# Fitting a nanobody to chicken S100-A11

The starting design is a 125-residue nanobody that lies against a mostly helical surface of chicken S100-A11.

Target sequence: MSKVSPTETERCIESLLAVFQRYAGREGDNLKLSKKEFRTFMNTELASFTKNQKDPAVVDRMMKRLDINSDGQLDFQEFLNLIGGIAVACHDALLVQPPHP

Starting nanobody: DVQLVESGGGLVQPGGSLRLSCAASGFTIEDNNMGWFRQAPGKEREFIGAIYRPFGFLYYADSEQGRFTISRDNSKNTLYLQMNSLRPEDTAVYYCAKLLTARERRGRRNYADYWGQGTLVTVSS

Here is the predicted structure of the unmutated complex.
């Protein structure tokens, strides 16, 4: 199998999966993030974003909002919903700031 | 009818603090992007920061340098701006706004569809 030239988008997808897999399963189930694993992910991989929220309950609130089936864990689709929400918020935020040369 | 009403402005000495409020009616602030702006005399309106749906993510302009904190109370449908370590350069009329999403703004002329009337903050030594 050749990996000579994955596109930039393919690399982004691979990286998201790799990051999820790196944190999932430290507590048994490698297909899901526990609340503890999710907290570690937020405070490590999104540390600046998490601190900039200036809200010590942000991780707990995100976990509750993302955990659609209320099983106390996040699957990969729920994890991607978080990533998508951050990306959409960033995109909306660009529209308020003038595109100054 | 959508309405935004700012309050909490006033005169404060340098180094002081103020907490501004923005009471919203006619829509739910939790479901919308909300922002704070200010306009100093003779200057254009300046973005301070905003809180974004769906998760309540916060973004602050670099110029505020960590002195301001945005929060909200969804049960009171009220947005807040906590301002600390105030300087004379912070003197301005402060506005809250209901911001457009990128999808809503497509082809439109501005950043927001509703603005409050503003509340004056004066920082004077």
């Amino acid at each position: 199998m050749s990996k000579v030239s994955p596109t930039e988008t393919e690399r982004c997808i691979e990286s998201l999966l790799a990051v999820f897999q790196r944190y999932a399963g430290r507590e048994g189930d490698n297909l899901k993030l526990s609340k503890k694993e999710f907290r570690t992910f937020m405070n490590t991989e999104l540390a600046s974003f998490t601190k900039n929220q200036k809200d010590p309950a942000v991780v707990d609130r995100m976990m509750k909002r993302l955990d659609i089936n209320s099983d106390g864990q996040l699957d990969f689709q729920e994890f991607l919903n978080l990533i998508g929400g951050i990306a959409v918020a960033c995109h909306d935020a660009l529209l308020v700031q003038p595109p100054h040369p | 009818d959508v309405q935004l009403v700012e309050s909490g402005g006033g005169l404060v000495q340098p180094g002081g603090s103020l907490r501004l409020s923005c009471a919203a009616s006619g829509f739910t602030i939790e479901d919308n992007n909300m922002g704070w702006f200010r306009q100093a005399p003779g200057k254009e309106r300046e973005f301070i920061g905003a809180i974004y749906r769906p998760f309540g993510f916060l973004y602050y302009a670099d110029s505020e340098q960590g002195r301001f904190t945005i929060s909200r109370d969804n049960s009171k449908n009220t947005l807040y701006l906590q301002m600390n370590s105030l300087r004379p350069e912070d003197t301005a009329v402060y506005y809250c706004a209901k911001l457009l999403t990128a999808r809503e703004r497509r082809g439109r002329r501005n950043y927001a569809d509703y603005w409050g009337q503003g509340t004056l903050v004066t920082v004077s030594s």

In the binder's CDR2 loop, F55 and F57 cover a largely nonpolar patch that includes target F49, M62, L66, G85 and I86, while binder Y52 rests on target A89, D92 and A93. In CDR3, A102, R105 and Y111 meet the target helix between H91 and V96. Salt bridges join binder E30 to target R65 and binder E64, in the framework, to target K54.

Residues are numbered sequentially along each chain, not by an antibody scheme. All structures and binding outcomes here are computer predictions, not measurements.

## 1. F57Y

Q: What happens when F57Y adds a hydroxyl to a CDR2 ring?

A: The swap is computed to be neutral, and the starting design stays. Like phenylalanine, tyrosine lies against target F49, M62, G85, I86 and A89. It gains a hydrogen bond to the backbone of target I86 but loses contact with Q53, so the patch seems to accept the hydroxyl without rewarding it.

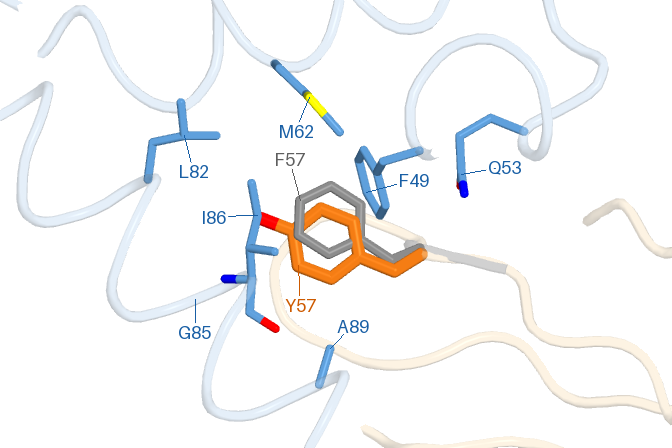
F57Y beside target F49, M62, I86 and A89, with the old side chain gray, the new one orange and target residues blue. Only one of the repeated predictions is pictured each time, with dashes for its possible hydrogen bonds; the text goes by what most predictions agree on, which may be fewer bonds.

## 2. R105I

Q: How does R105I, a swap from charged to nonpolar in CDR3, fare?

A: Predicted binding is about the same, so the swap is not kept. Arginine touches target L95 and hydrogen-bonds to its backbone, whereas isoleucine keeps only the nonpolar contact. That hydrogen bond appears dispensable.

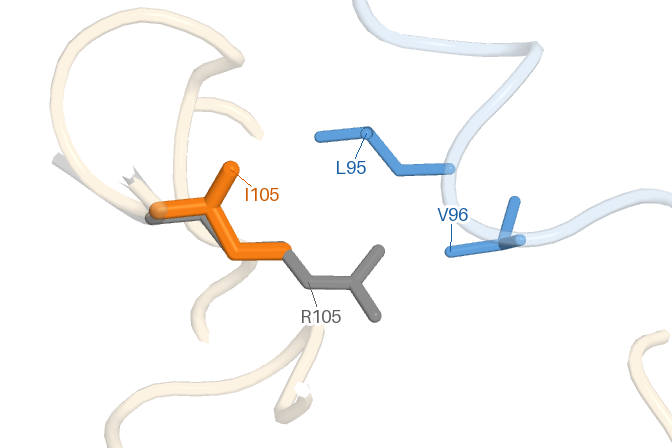
R105I next to target L95 and V96.

## 3. A102T

Q: What does A102T do in CDR3?

A: It is computed to be favorable, and this variant becomes the best design so far. Alanine already touches target H91 and L95 and bonds to D92 through its backbone. Threonine preserves all this and adds side-chain hydrogen bonds to H91 and D92, while binder T101 also comes against D92. A hydroxyl paired with a methyl plausibly suits this spot, where polar residues sit beside a leucine.

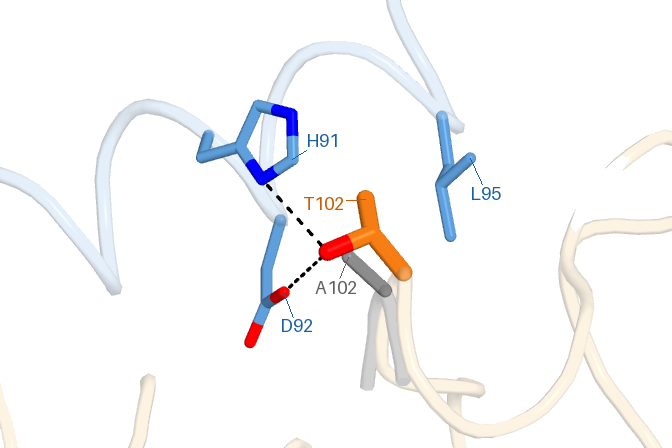
A102T among target H91, D92 and L95.

## 4. R53W, P54Y and Y111V

Q: What follows from combining R53W and P54Y in CDR2 with Y111V in CDR3?

A: The combination is computed to be strongly unfavorable and is dropped. Beforehand, binder R53 only grazes target A89, binder P54 touches target G85 and bonds through its backbone to R65, and binder Y111 covers target L95 and V96.

The variant cannot be placed reliably on the target, so its contacts are unknown. Bulky rings may crowd CDR2, losing proline may loosen the loop, or valine may be too short, but no swap can be singled out.

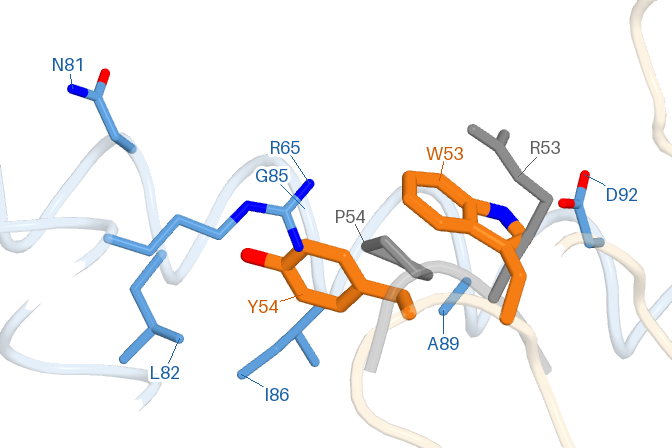
P54Y and R53W near target R65, G85 and A89, with the old binder overlaid on the new pose.

## 5. I29V, Y52F and T102A

Q: How does a variant with I29V in CDR1, Y52F in CDR2 and T102A in CDR3 compare?

A: It is computed to be unfavorable, leaving the A102T design in place. Binder position 29 has no lasting target contact with either residue, and F52 touches target A89, D92 and A93 just as tyrosine does. Alanine at 102 gives up the side-chain hydrogen bonds to target H91 and D92, along with contact with L95. Since it undoes the gain of variant 3, T102A is the likeliest cause.

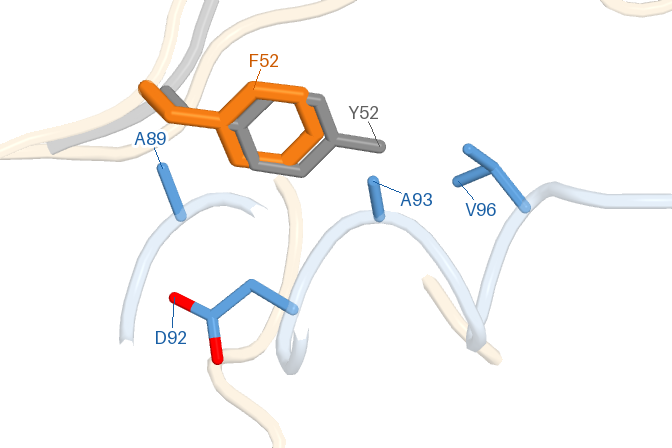
Y52F beside target A89, D92, A93 and V96.

## 6. Y52F, L58R and R105V

Q: What about Y52F and L58R in CDR2, together with R105V in CDR3?

A: The set is computed to be slightly favorable, and all three swaps join T102 in the best design so far. Binder F52 keeps the contacts of tyrosine. Binder R58 retains the backbone hydrogen bond to target Q53 and forms a salt bridge with D55, though it also approaches the positively charged R61. Binder V105 touches target L95, where arginine had ceased to make steady contact.

Repulsion from R61 may offset part of the salt bridge's benefit, but the small gain can only be assigned to the whole set.

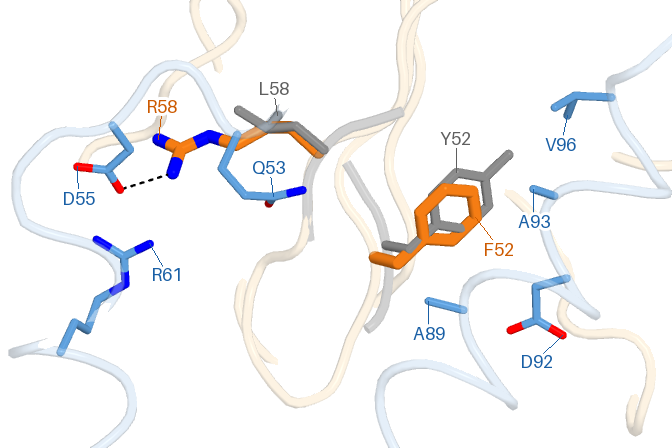
Y52F and L58R with target Q53, D55, R61, A89, D92 and A93.

## 7. F52L, R58L and T102A

Q: What is the effect of F52L and R58L in CDR2 plus T102A in CDR3?

A: Together they are computed to make little difference, and none is carried forward. Binder L58 loses the salt bridge to target D55 but escapes the like charge of R61. Binder A102 loses the side-chain hydrogen bonds to target H91 and D92. Binder L52 stays on target A89 and A93 while leaving D92. An even result like this may hide gains and losses that cancel.

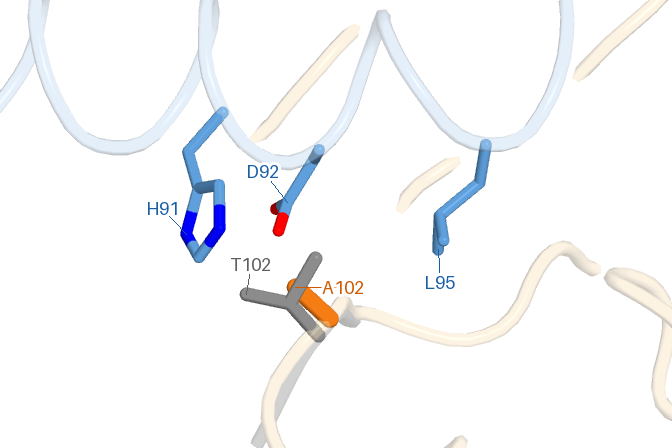
T102A beside target H91, D92 and L95.

## 8. T102S

Q: What happens when T102S removes a methyl group in CDR3?

A: The swap is computed to be unfavorable, so threonine stays. Serine keeps the hydrogen bonds to target H91 and D92 but no longer nestles against H91 and L95, and binder T101 slips away from target D92. In this design, the hydrogen bonds seem insufficient without close contact around them.

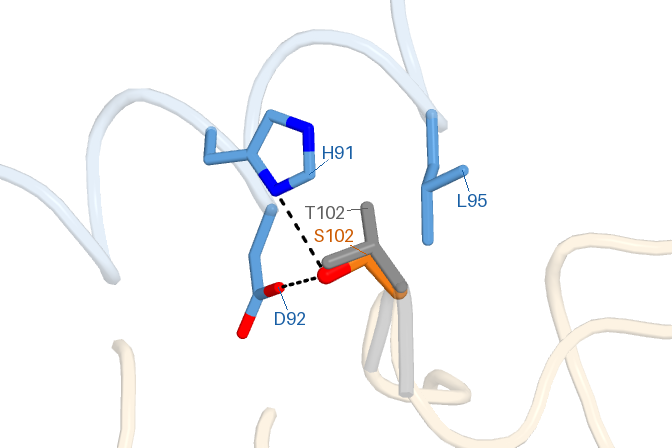
T102S with target H91, D92 and L95.

## 9. Y59S

Q: How does the design respond when Y59S removes a CDR2 ring?

A: Predicted binding hardly changes, and tyrosine is retained. The ring lies against target A93 and Q97, whereas serine only brushes Q97. Binder F57 meanwhile picks up contact with target L82. Either that compensates, or the ring at 59 contributes little.

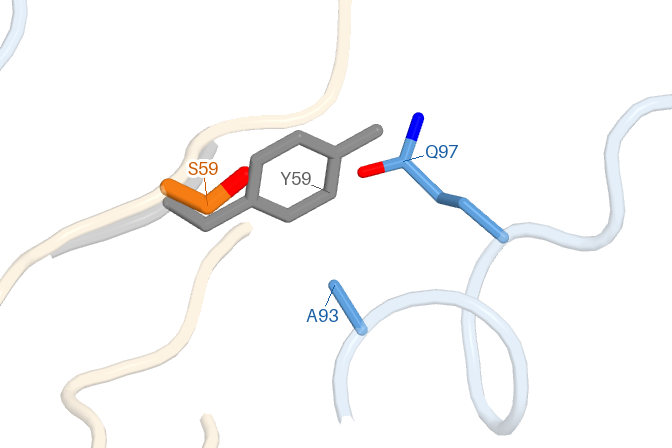
Y59S near target A93 and Q97.

## 10. F52Y, F55Q and T102H

Q: What comes of F52Y and F55Q in CDR2 with T102H in CDR3?

A: This variant is computed to be unfavorable and is set aside. Binder position 52 keeps its contacts. Binder F55 spans target M62, R65, L66, N81 and G85, but glutamine reaches only M62. Histidine at 102 still bonds to target D92, yet loses the hydrogen bond to H91 and trades contact with L95 for V88. Both the uncovered nonpolar surface and the altered fit at 102 are plausible costs, and this variant does not separate them.

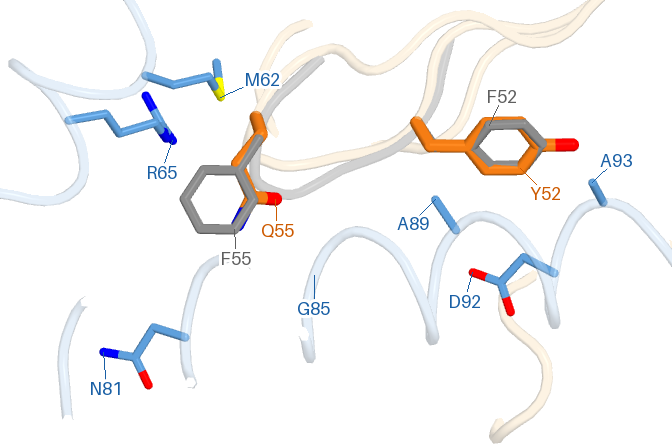
F55Q and F52Y beside target M62, R65, G85, A89 and D92.

## 11. R58T

Q: What does R58T, a swap to a short, uncharged side chain in CDR2, bring?

A: The computed effect is unfavorable, and arginine remains. Threonine hydrogen-bonds to target N52, but the salt bridge to D55 and the backbone bond to Q53 disappear. The binder shifts, so that its F57 loses target Q53 and G85 and its Y60 leaves target K54. New salt bridges from binder E30 and D31 to target R61 and R65 apparently do not make up for this.

Leucine at 58 also lacks a charge yet keeps the Q53 bond, so the shift may matter more than the lost charge.

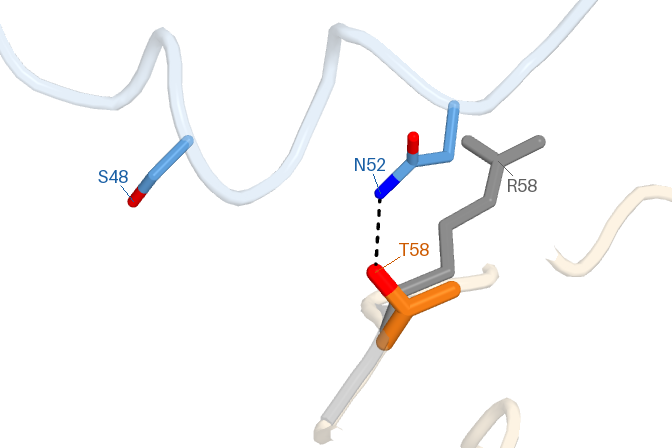
R58T near target S48 and N52, with the old binder overlaid on the new pose.

## 12. F52L

Q: How does F52L in CDR2 fare on its own?

A: It is computed to be favorable, and L52 enters the best design so far. Leucine keeps contact with target A89 and A93 while withdrawing from D92, and binder P54 regains contact with target G85. A smaller nonpolar side chain may fit the alanines without pressing a ring against the charged aspartate. This also suggests that F52L offset a cost from the other swaps in variant 7.

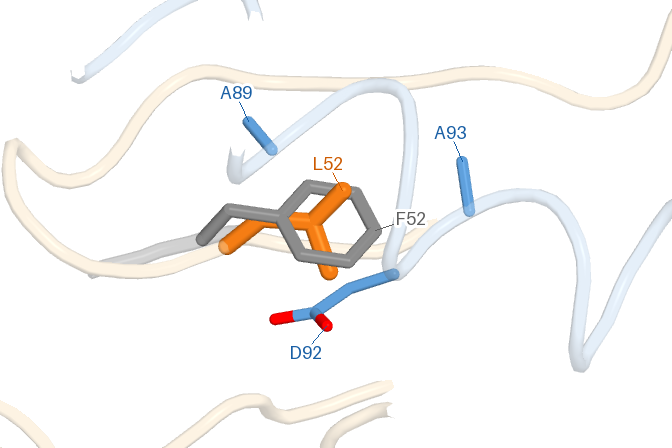
F52L beside target A89, D92 and A93.

## 13. T102S

Q: With leucine at binder position 52, what does T102S do?

A: Here it is computed to be neutral, and threonine is kept. Serine again hydrogen-bonds to target H91 and D92, but unlike in variant 8 it also stays snug against H91 and L95. Binder R53 gains a salt bridge to target D92 as well. Either feature could explain the tolerance, and the comparison shows that a swap's predicted effect can depend on its neighbors.

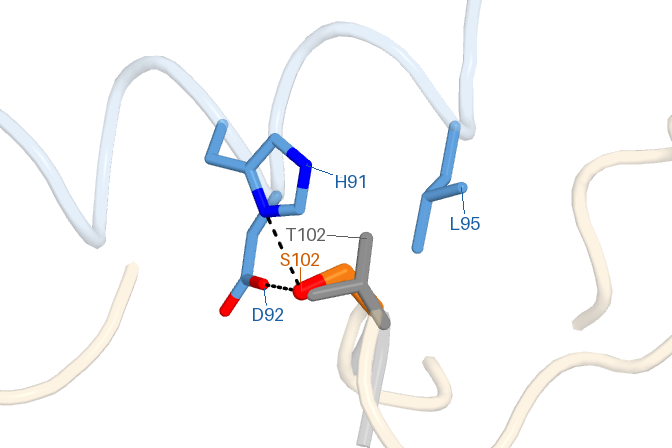
T102S among target H91, D92 and L95.

## 14. L52F, L100P and R109G

Q: What results from L52F in CDR2 with L100P and R109G in CDR3?

A: The set is computed to be probably unfavorable and is not adopted. The ring at 52 returns to target D92, and binder P54 loses target G85. Proline at 100 rests on target L95, which leucine only skims, while binder position 109 makes no steady contact either way. Binder Y59 moves from target A93 and Q97 to V96. Reversing variant 12 could account for a loss, though proline and glycine may also alter the shape or flexibility of CDR3.

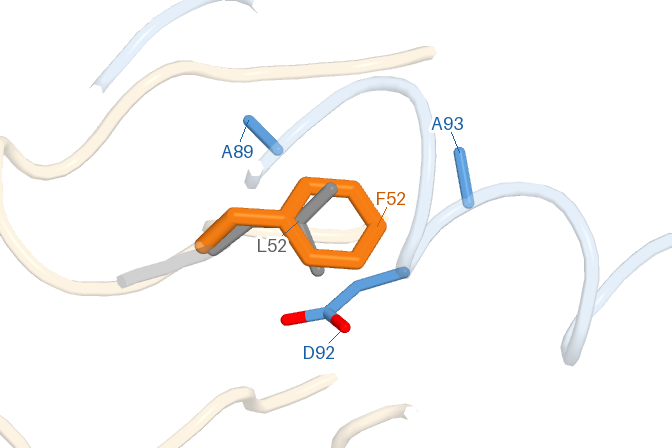
L52F next to target A89, D92 and A93.

## The resulting design

The best design overall is variant 12, which carries Y52L, L58R, A102T and R105V relative to the start. Its predicted binding is far more favorable than the starting design's, with moderate confidence in the modelled interface.

Final nanobody: DVQLVESGGGLVQPGGSLRLSCAASGFTIEDNNMGWFRQAPGKEREFIGAILRPFGFRYYADSEQGRFTISRDNSKNTLYLQMNSLRPEDTAVYYCAKLLTTREVRGRRNYADYWGQGTLVTVSS

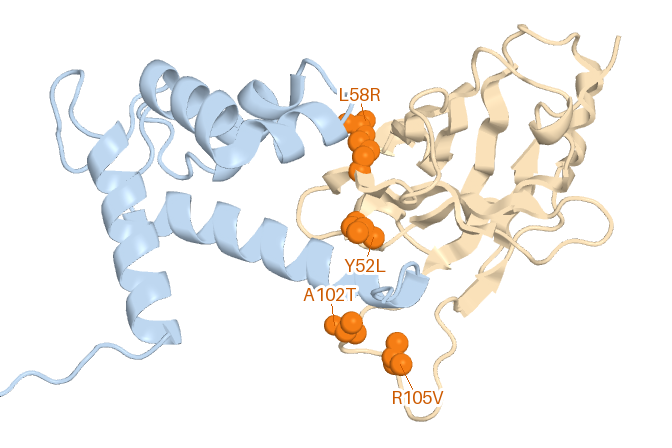
The whole final complex, with the target pale blue, the binder pale orange and side chains that differ from the start as orange spheres.

## What this target wants from a binder

The predictions favor a small hydroxyl-bearing side chain at binder position 102 that bonds to target H91 and D92 while fitting closely against H91 and L95. Threonine does this most consistently. At binder position 52, they favor leucine over phenylalanine against target A89 and A93.

Aromatic rings at binder positions 55 and 57 cover the nonpolar patch around target M62 in the best designs, although neither ring is removed on its own. At binder position 58, the predictions favor keeping the backbone bond to target Q53, with arginine also reaching D55. Binder positions 59 and 105 appear more forgiving.

The predictions disfavor threonine at 58, alanine at 102, and serine at 102 when it loses its close fit. They also weigh against the combination of F52Y, F55Q and T102H, and most strongly against making R53W, P54Y and Y111V together.